Q: How does an antibody grip a site that mixes charged side chains, exposed backbone and small greasy patches? The target is an RNA-binding protein from Eubacteriales, and the binder is an Fv.

Target: MVIYEQGGLVKSLSGHDKNEIFVILREEGEYLYLADGKTRTSDKPKRKNKKHVQIIHVKKEELNQKLVQGLPVTDVEIKTFIRHFKREN

Starting binder: VH: QVQLVQSGGEVKKPGASVKVSCKASGYDIEYFALSWVRQAPGQGLEWMGWIFADLRKTNYEQKFQGRVTMTTDTSTGTAYMELRSLTSDDTAVYYCARFYFAGNSISPGGLATVWGQGTTVTVSS VL: DIQLTQSPDSLAVSLGERATINCKSSQSLFDSKLNLNGLAWYQQKPGQPPKLLIYWASNRYSGVPDRFSGSGSGTDFTLTISSLQAEDVAVYYCQQLLSSHTTFGGGTKVDIK

Predicted complex (target, then binder):
Amino acid sequence: MVIYEQGGLVKSLSGHDKNEIFVILREEGEYLYLADGKTRTSDKPKRKNKKHVQIIHVKKEELNQKLVQGLPVTDVEIKTFIRHFKREN
Amino acid sequence: QVQLVQSGGEVKKPGASVKVSCKASGYDIEYFALSWVRQAPGQGLEWMGWIFADLRKTNYEQKFQGRVTMTTDTSTGTAYMELRSLTSDDTAVYYCARFYFAGNSISPGGLATVWGQGTTVTVSS
Amino acid sequence: DIQLTQSPDSLAVSLGERATINCKSSQSLFDSKLNLNGLAWYQQKPGQPPKLLIYWASNRYSGVPDRFSGSGSGTDFTLTISSLQAEDVAVYYCQQLLSSHTTFGGGTKVDIK
Repeated sequence: MVIYEQGGLVKSLSGHDKNEIFVILREEGEYLYLADGKTRTSDKPKRKNKKHVQIIHVKKEELNQKLVQGLPVTDVEIKTFIRHFKREN
Repeated sequence: QVQLVQSGGEVKKPGASVKVSCKASGYDIEYFALSWVRQAPGQGLEWMGWIFADLRKTNYEQKFQGRVTMTTDTSTGTAYMELRSLTSDDTAVYYCARFYFAGNSISPGGLATVWGQGTTVTVSS
Repeated sequence: DIQLTQSPDSLAVSLGERATINCKSSQSLFDSKLNLNGLAWYQQKPGQPPKLLIYWASNRYSGVPDRFSGSGSGTDFTLTISSLQAEDVAVYYCQQLLSSHTTFGGGTKVDIK
């Protein structure tokens, strides 16, 4: 069973955003609400079916805590996390 | 840049209904819960309910159940709250607010991080 | 429903002095899953909508000045303005975040003495 945690990462498997990396803002049923802090901001997330993403087993604890507490996260925080992940991997 | 702009004030007679609009800009209204909160003159804040358009869910406070309908028009980014069978006790300023829920699923409570400017509804005979 | 009682109803404080507002809940606001207390504070200036100040009892929302702080747990909570400024004249409301039907306190009006 794949676990999709708030503040974790996924990679898109299909569509014009294939191979793009997103932060998970929240999960609802079969869908995830995703942001990259660029074209898909935390205020304008992208909704994707879980079957169209691949989980990346990393999570930013600071983002997780904010999202679990019901707070918005900033686009800078999101971009920074994705950039650091890409640099280290 | 996230903003909620509400329709203008209204004067109504008892027994009528009122429909207040709330236009969102800077965010996608369908992916967040929108609450309605009212404030009678000289009184505190009273939560009325919320709507989450993408999930097609509403949650109304018990005292408004049966009298209130909350809807959205996602093509215009506008939410509506209709309150029916008005009495003088419904005289208040009505606010819309963007709510964030705790956790990965809808939870009962939420934080209101963005508010509309308010709409005054006066019910007088 | 969870009842929130604020005290005092109104308070006058000299510029630069400390203002203290209390909120008492009829039942504990502690969420054991999150290890947090589900209480928020809002500021409402005359003619304006409320504005979020403090969330989960003690966390300052973005853009809120350092002079605002929240404390407390369980049933007893406090909002403190360490050095009152003219722009802090407002009514302050607490909100409980735990029940399916969120509720607000009755408000505390803060004025300049």

A: It has to replace the water it strips from polar groups while covering nonpolar ones. All structures and binding effects here are computed, not measured, and may be mistaken. Numbering is sequential along each chain; HC and LC mark the binder's heavy and light chains, and unmarked residues are the target's.

Q: How does HC Y100R look for binding?

A: Poor; predicted binding deteriorates. Tyrosine rests against G70, L71 and P72. Arginine gains a salt bridge to D43 but leaves L71, apparently a bad trade here.

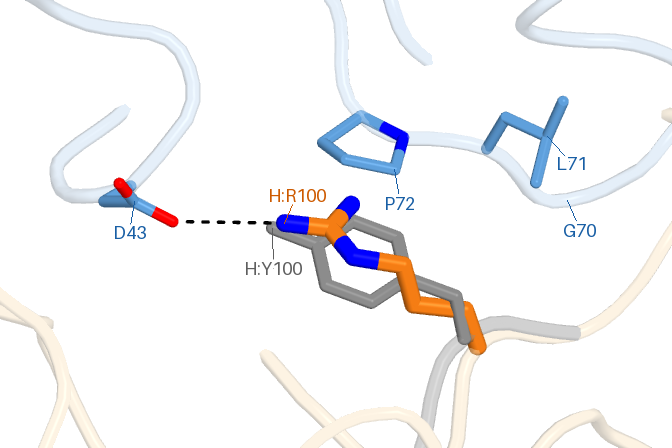
HC Y100R near D43, G70, L71 and P72, with the old side chain gray, the new orange and target residues blue. The close-ups each come from a single predicted structure, whose polar contacts are dashed; the text goes by what most predictions agree on, which may be fewer bonds.

Q: Does binding survive HC Y27T with HC D54N intact?

A: No, it weakens sharply in the prediction, leaving no reliable pose. The tyrosine lies against D43, while the aspartate hydrogen-bonds to Y33 and pairs with R47. Losing either ring or charge could be responsible.

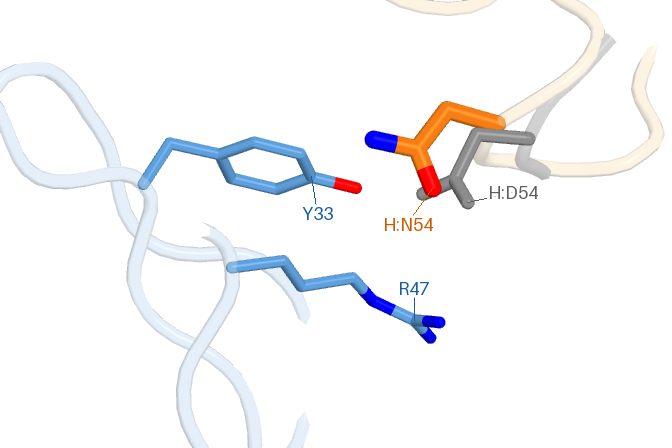
HC D54N overlaid on the parent pose, near Y33 and R47.

Q: Tag the HC Y31D mutant: better, worse or tie.

A: Far worse, as modelled, with no dependable pose. A ring covering Y33, P45 and R47 becomes a carboxylate, which may be costly to shield from water.

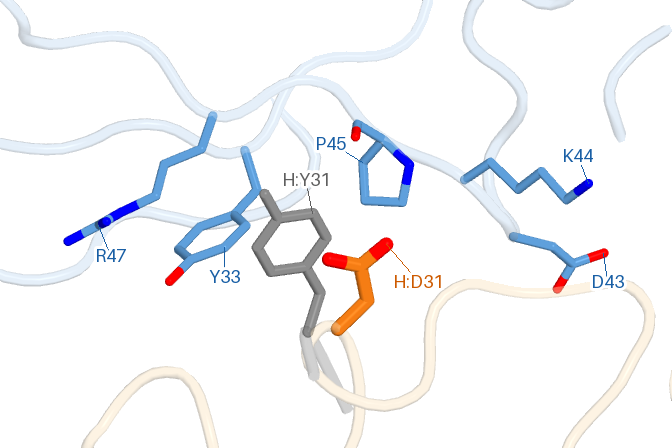
HC Y31D overlaid on the parent pose, near Y33, D43, P45 and R47.

Q: Is binding better after HC Y31A, or not?

A: Better, the prediction says, and this becomes the parent sequence. Alanine keeps Y33 and P45, releases R47 and gains a backbone hydrogen bond with R26. HC D54 loses its R47 salt bridge but settles against Y33, and HC N104 reaches R26. A small, neutral residue may let the loops seat better.

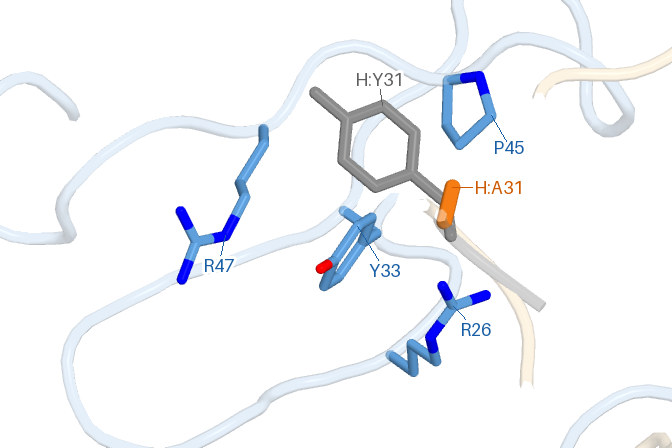
HC Y31A near R26, Y33, P45 and R47.

Q: Does HC Y27Q with HC F32Q weaken or strengthen the grip?

A: It greatly weakens the predicted grip, and the pose is uncertain. Both rings flank D43, and flexible amides probably cannot replace their broad surfaces, though neither swap is isolated.

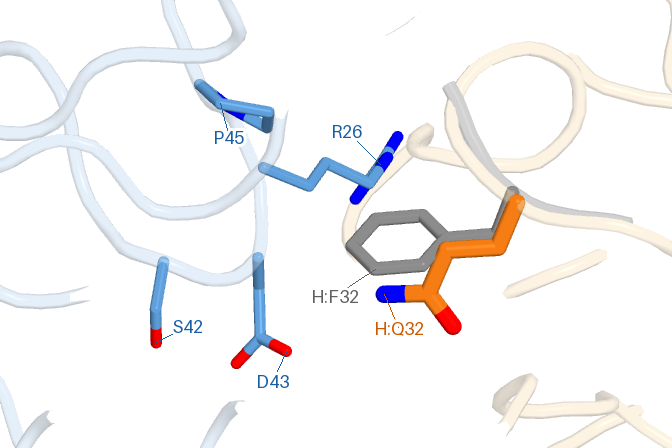
HC F32Q overlaid on the parent pose, near R26, S42, D43 and P45.

Q: Where does HC G103L with LC Y55R stand against the parent sequence?

A: Far behind in the prediction, without a trustworthy pose. The glycine makes backbone hydrogen bonds with Q6 and V68, and the tyrosine covers Q69 and L71. Leucine's shape or a charge beside L71 might be at fault.

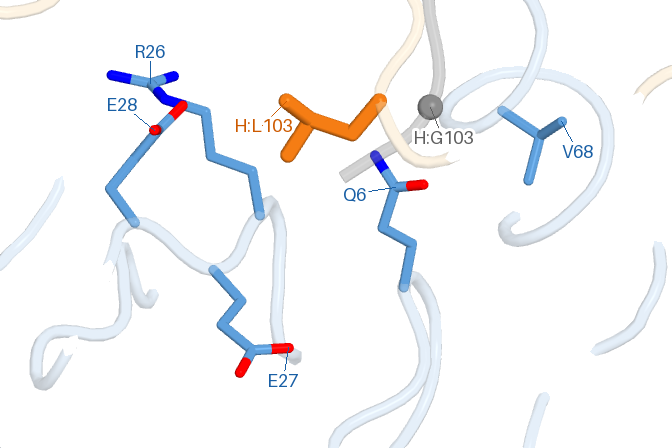
HC G103L overlaid on the parent pose, near Q6, E27 and V68.

Q: How does HC Y100R with LC Y55P look?

A: Promising: predicted binding improves, and both swaps carry forward. Arginine touches G70 and P72, while proline keeps L71 but drops Q69. LC N59 now hydrogen-bonds to Q69 and LC Y61 meets P72, although HC F32 leaves P45. Since arginine alone hurt an earlier parent, the proline or the pairing probably helps, perhaps by letting the LC approach.

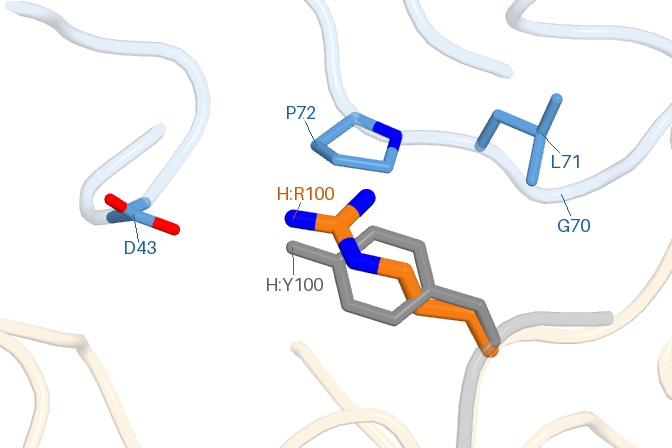
HC Y100R near D43, G70, L71 and P72.

Q: Does binding survive HC A31Y, HC A33P and HC R100Y intact?

A: No, it is predicted to weaken. HC Y31 regains R47 and the HC D54 salt bridge returns, but backbone hydrogen bonds with R26 and R47 disappear. HC Y100 keeps arginine's partners, and the proline has no stable contact. This fits a preference for alanine at HC 31 without proving it.

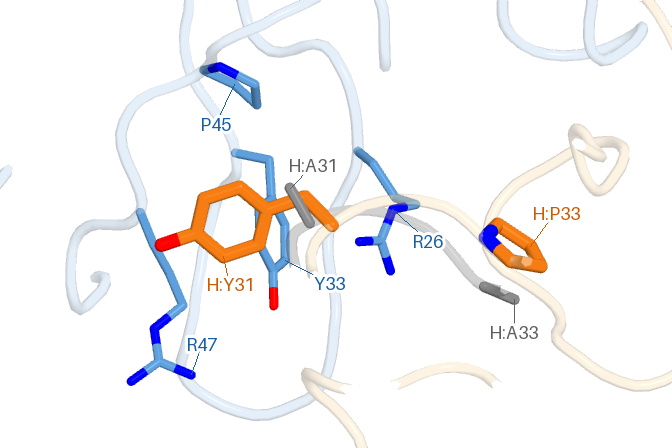
HC A31Y and HC A33P, with R26, Y33, P45 and R47.

Q: Better, worse or tie for HC S107N with LC H101P?

A: A predicted tie, so the parent sequence stays. Neither position steadily touches the target, before or after.

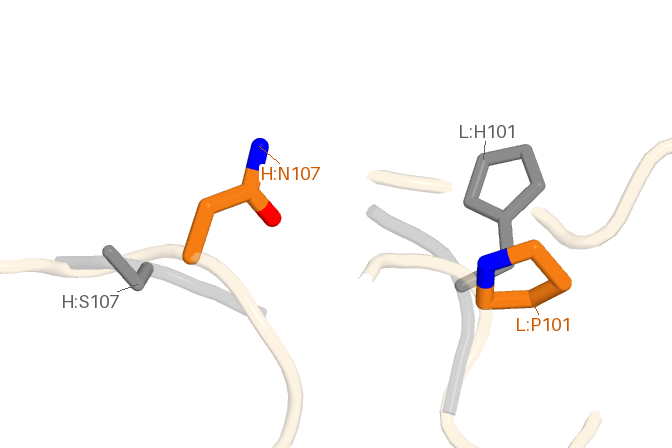
HC S107N and LC H101P, with no target residue close enough to draw.

Q: Is binding better after HC D54W, HC G103Y and HC N104S?

A: Not better; it is computed as about unchanged, and none is kept. Tryptophan spreads over Y33, P45, K46 and R47 but loses the Y33 hydrogen bond. The other two keep backbone bonds with V68 and E27 while leaving Q6, and HC A31 loses R26 and Y33. Gains and losses may cancel.

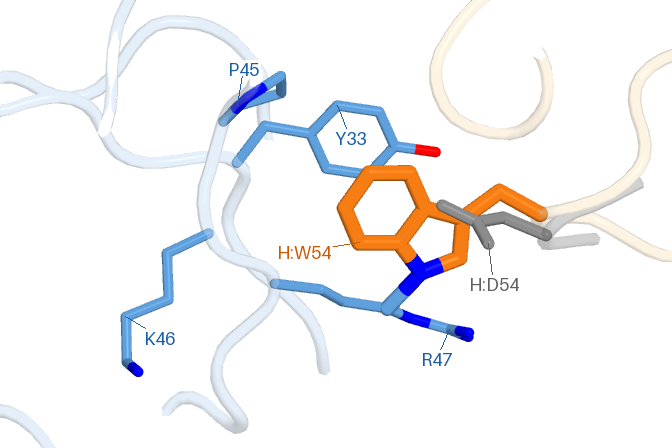
HC D54W near Y33, P45, K46 and R47.

Q: Does LC N35K weaken or strengthen the grip?

A: Neither; the predicted grip is essentially unchanged, and the swap is dropped. Like the asparagine, lysine finds no lasting partner on the target.

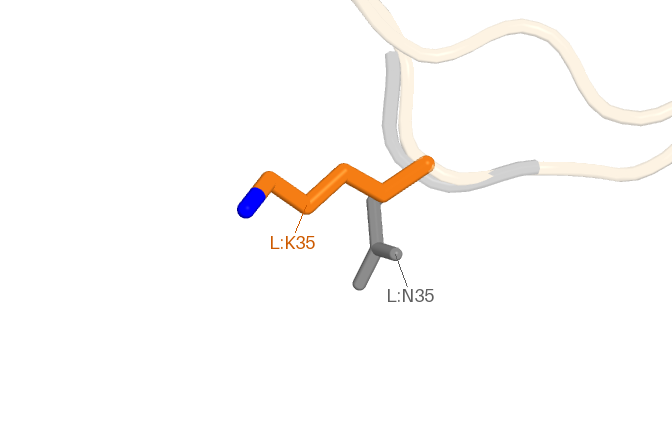
LC N35K, with no target residue within drawing range.

Q: Where does the mutant with HC E30D, HC A53G and HC G103R stand?

A: Ahead in predicted binding, so it becomes the parent sequence. Arginine keeps the main-chain bond with V68, which evidently needs no glycine, but loses the one with Q6. HC D54 loses its backbone bond with R47, and the other two swaps make no steady contact. The contacts don't explain this gain.

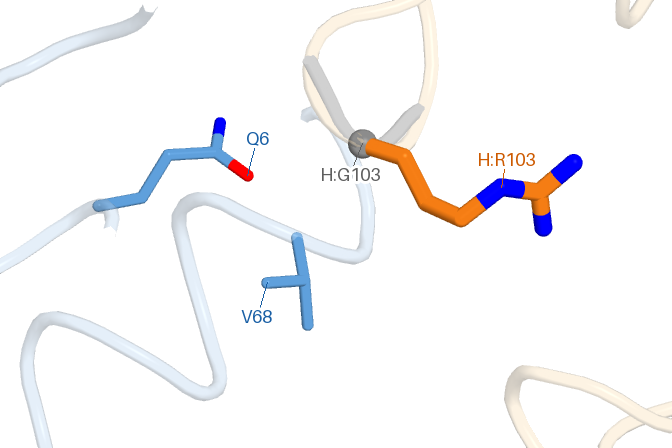
HC G103R near Q6 and V68.

Q: How does HC A31Y with HC I106P look?

A: Poor; modelled binding deteriorates. Tyrosine adds R47 and a backbone bond with R26, but HC N104 leaves R26, and proline removes a glancing contact with E28. That R26 bond therefore guarantees nothing; the ring's bulk or a stiffened loop may outweigh it.

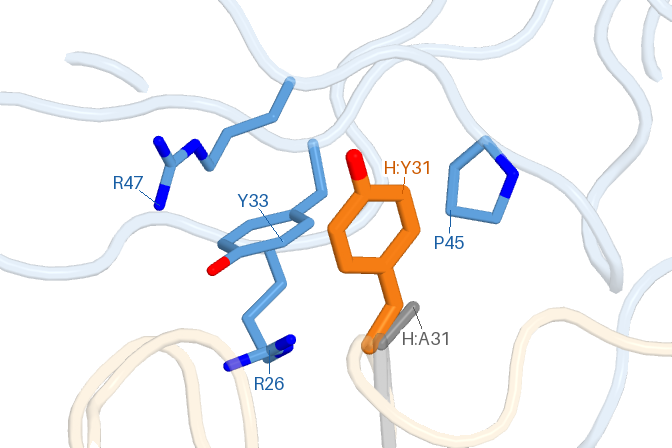
HC A31Y near R26, Y33, P45 and R47.

Q: Does binding survive LC L36I, LC P55V and LC Y61S intact?

A: No, it is expected to weaken. Valine still meets L71, but isoleucine loses Q69 and serine abandons L71 and P72. HC R100 trades its G70 backbone bond for a D43 salt bridge, and HC A102 leaves Q69. Uncovering this stretch is the likely cost.

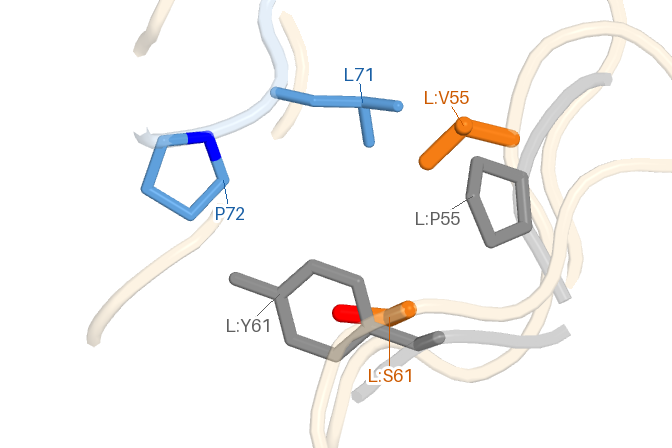
LC P55V and LC Y61S near L71 and P72.

Q: Tag HC F52W, HC R98T and HC F101Y together: better, worse or tie.

A: Far worse, by prediction. Tryptophan settles against R26, and tyrosine contacts L25, S42, L67 and G70, hydrogen-bonding to the S42 backbone. However, D43 loses both its HC R98 salt bridge and its HC Y27 contact. Those losses may dominate, even though HC R100 now pairs with D43.

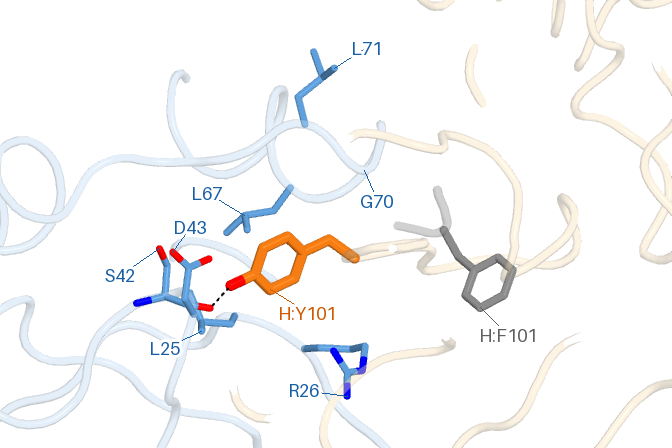
HC F101Y near L25, S42, L67 and G70, with the parent overlaid on the mutant's pose.

Q: Is binding better after HC R98P, HC F101L and HC L111P?

A: No, it is predicted to be far worse, with no credible pose. The swaps remove the arginine paired with D43 and alter two residues that graze the region from L67 to L71. The prolines could also distort the loop.

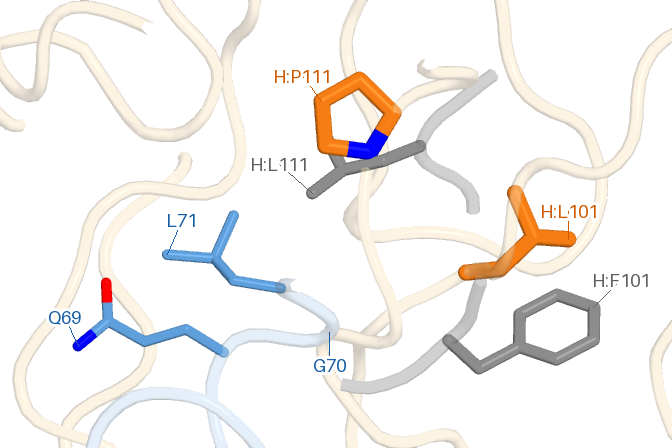
HC L111P and HC F101L overlaid on the parent pose, near Q69, G70 and L71.

Q: Does HC D54S weaken or strengthen the grip?

A: It weakens the computed grip. Serine keeps the Y33 hydrogen bond but no longer nestles against Y33 and R47. Since uncharged tryptophan is tolerated in combination, surface coverage may matter more than charge.

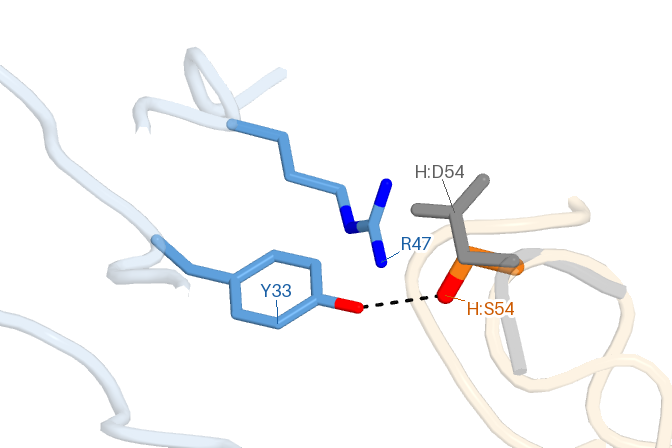
HC D54S near Y33 and R47.

Q: Where does HC R98M with LC Y61P stand against the parent sequence?

A: Behind, as predicted. Methionine only brushes D43, and proline gives up L71 and P72. HC R100 again switches from the G70 backbone to D43, while new contacts form with R26 and Y4, apparently without compensating. Either swap could carry the cost.

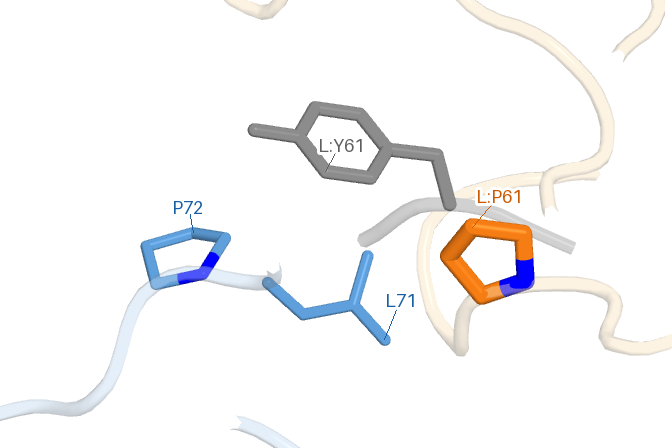
LC Y61P near L71 and P72.

Q: Which design comes out best overall?

A: The one carrying HC E30D, HC Y31A, HC A53G, HC Y100R, HC G103R and LC Y55P. It is predicted to bind far better than the start, with a confidently modelled interface.

Final binder: VH: QVQLVQSGGEVKKPGASVKVSCKASGYDIDAFALSWVRQAPGQGLEWMGWIFGDLRKTNYEQKFQGRVTMTTDTSTGTAYMELRSLTSDDTAVYYCARFRFARNSISPGGLATVWGQGTTVTVSS VL: DIQLTQSPDSLAVSLGERATINCKSSQSLFDSKLNLNGLAWYQQKPGQPPKLLIPWASNRYSGVPDRFSGSGSGTDFTLTISSLQAEDVAVYYCQQLLSSHTTFGGGTKVDIK

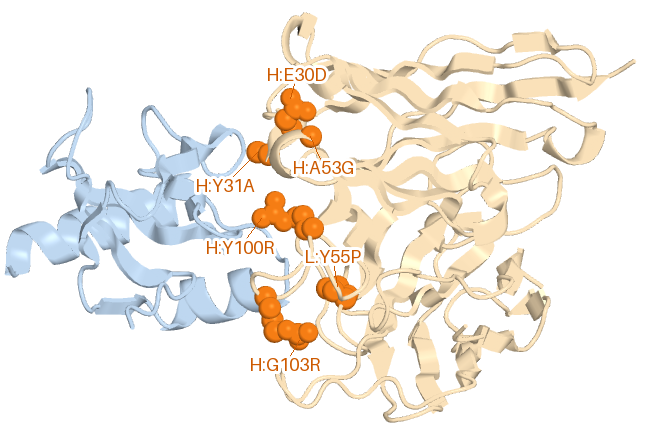
The whole final complex, with the target pale blue, the binder pale orange and changed side chains as orange spheres.

Q: What does this target want from a binder?

A: Around D43, the predictions favor arginine at HC 98, aromatic rings at HC 27 and HC 32, and a backbone bond from HC D28. Near Y33 they favor small, neutral alanine at HC 31 and enough side chain at HC 54 to cover Y33 and R47. HC 103 and HC 104 bond to the backbone of V68 and E27 and tolerate some variety.

Along Q69 to P72, they favor HC R100 together with LC P55, packing from LC L36 and LC Y61, and hydrogen bonds from LC W56 and LC N59.

They disfavor aspartate or tyrosine at HC 31 and serine at HC 54. On the less certain evidence of combined swaps, they also advise against replacing HC R98, removing the rings around D43 or uncovering L71 and P72.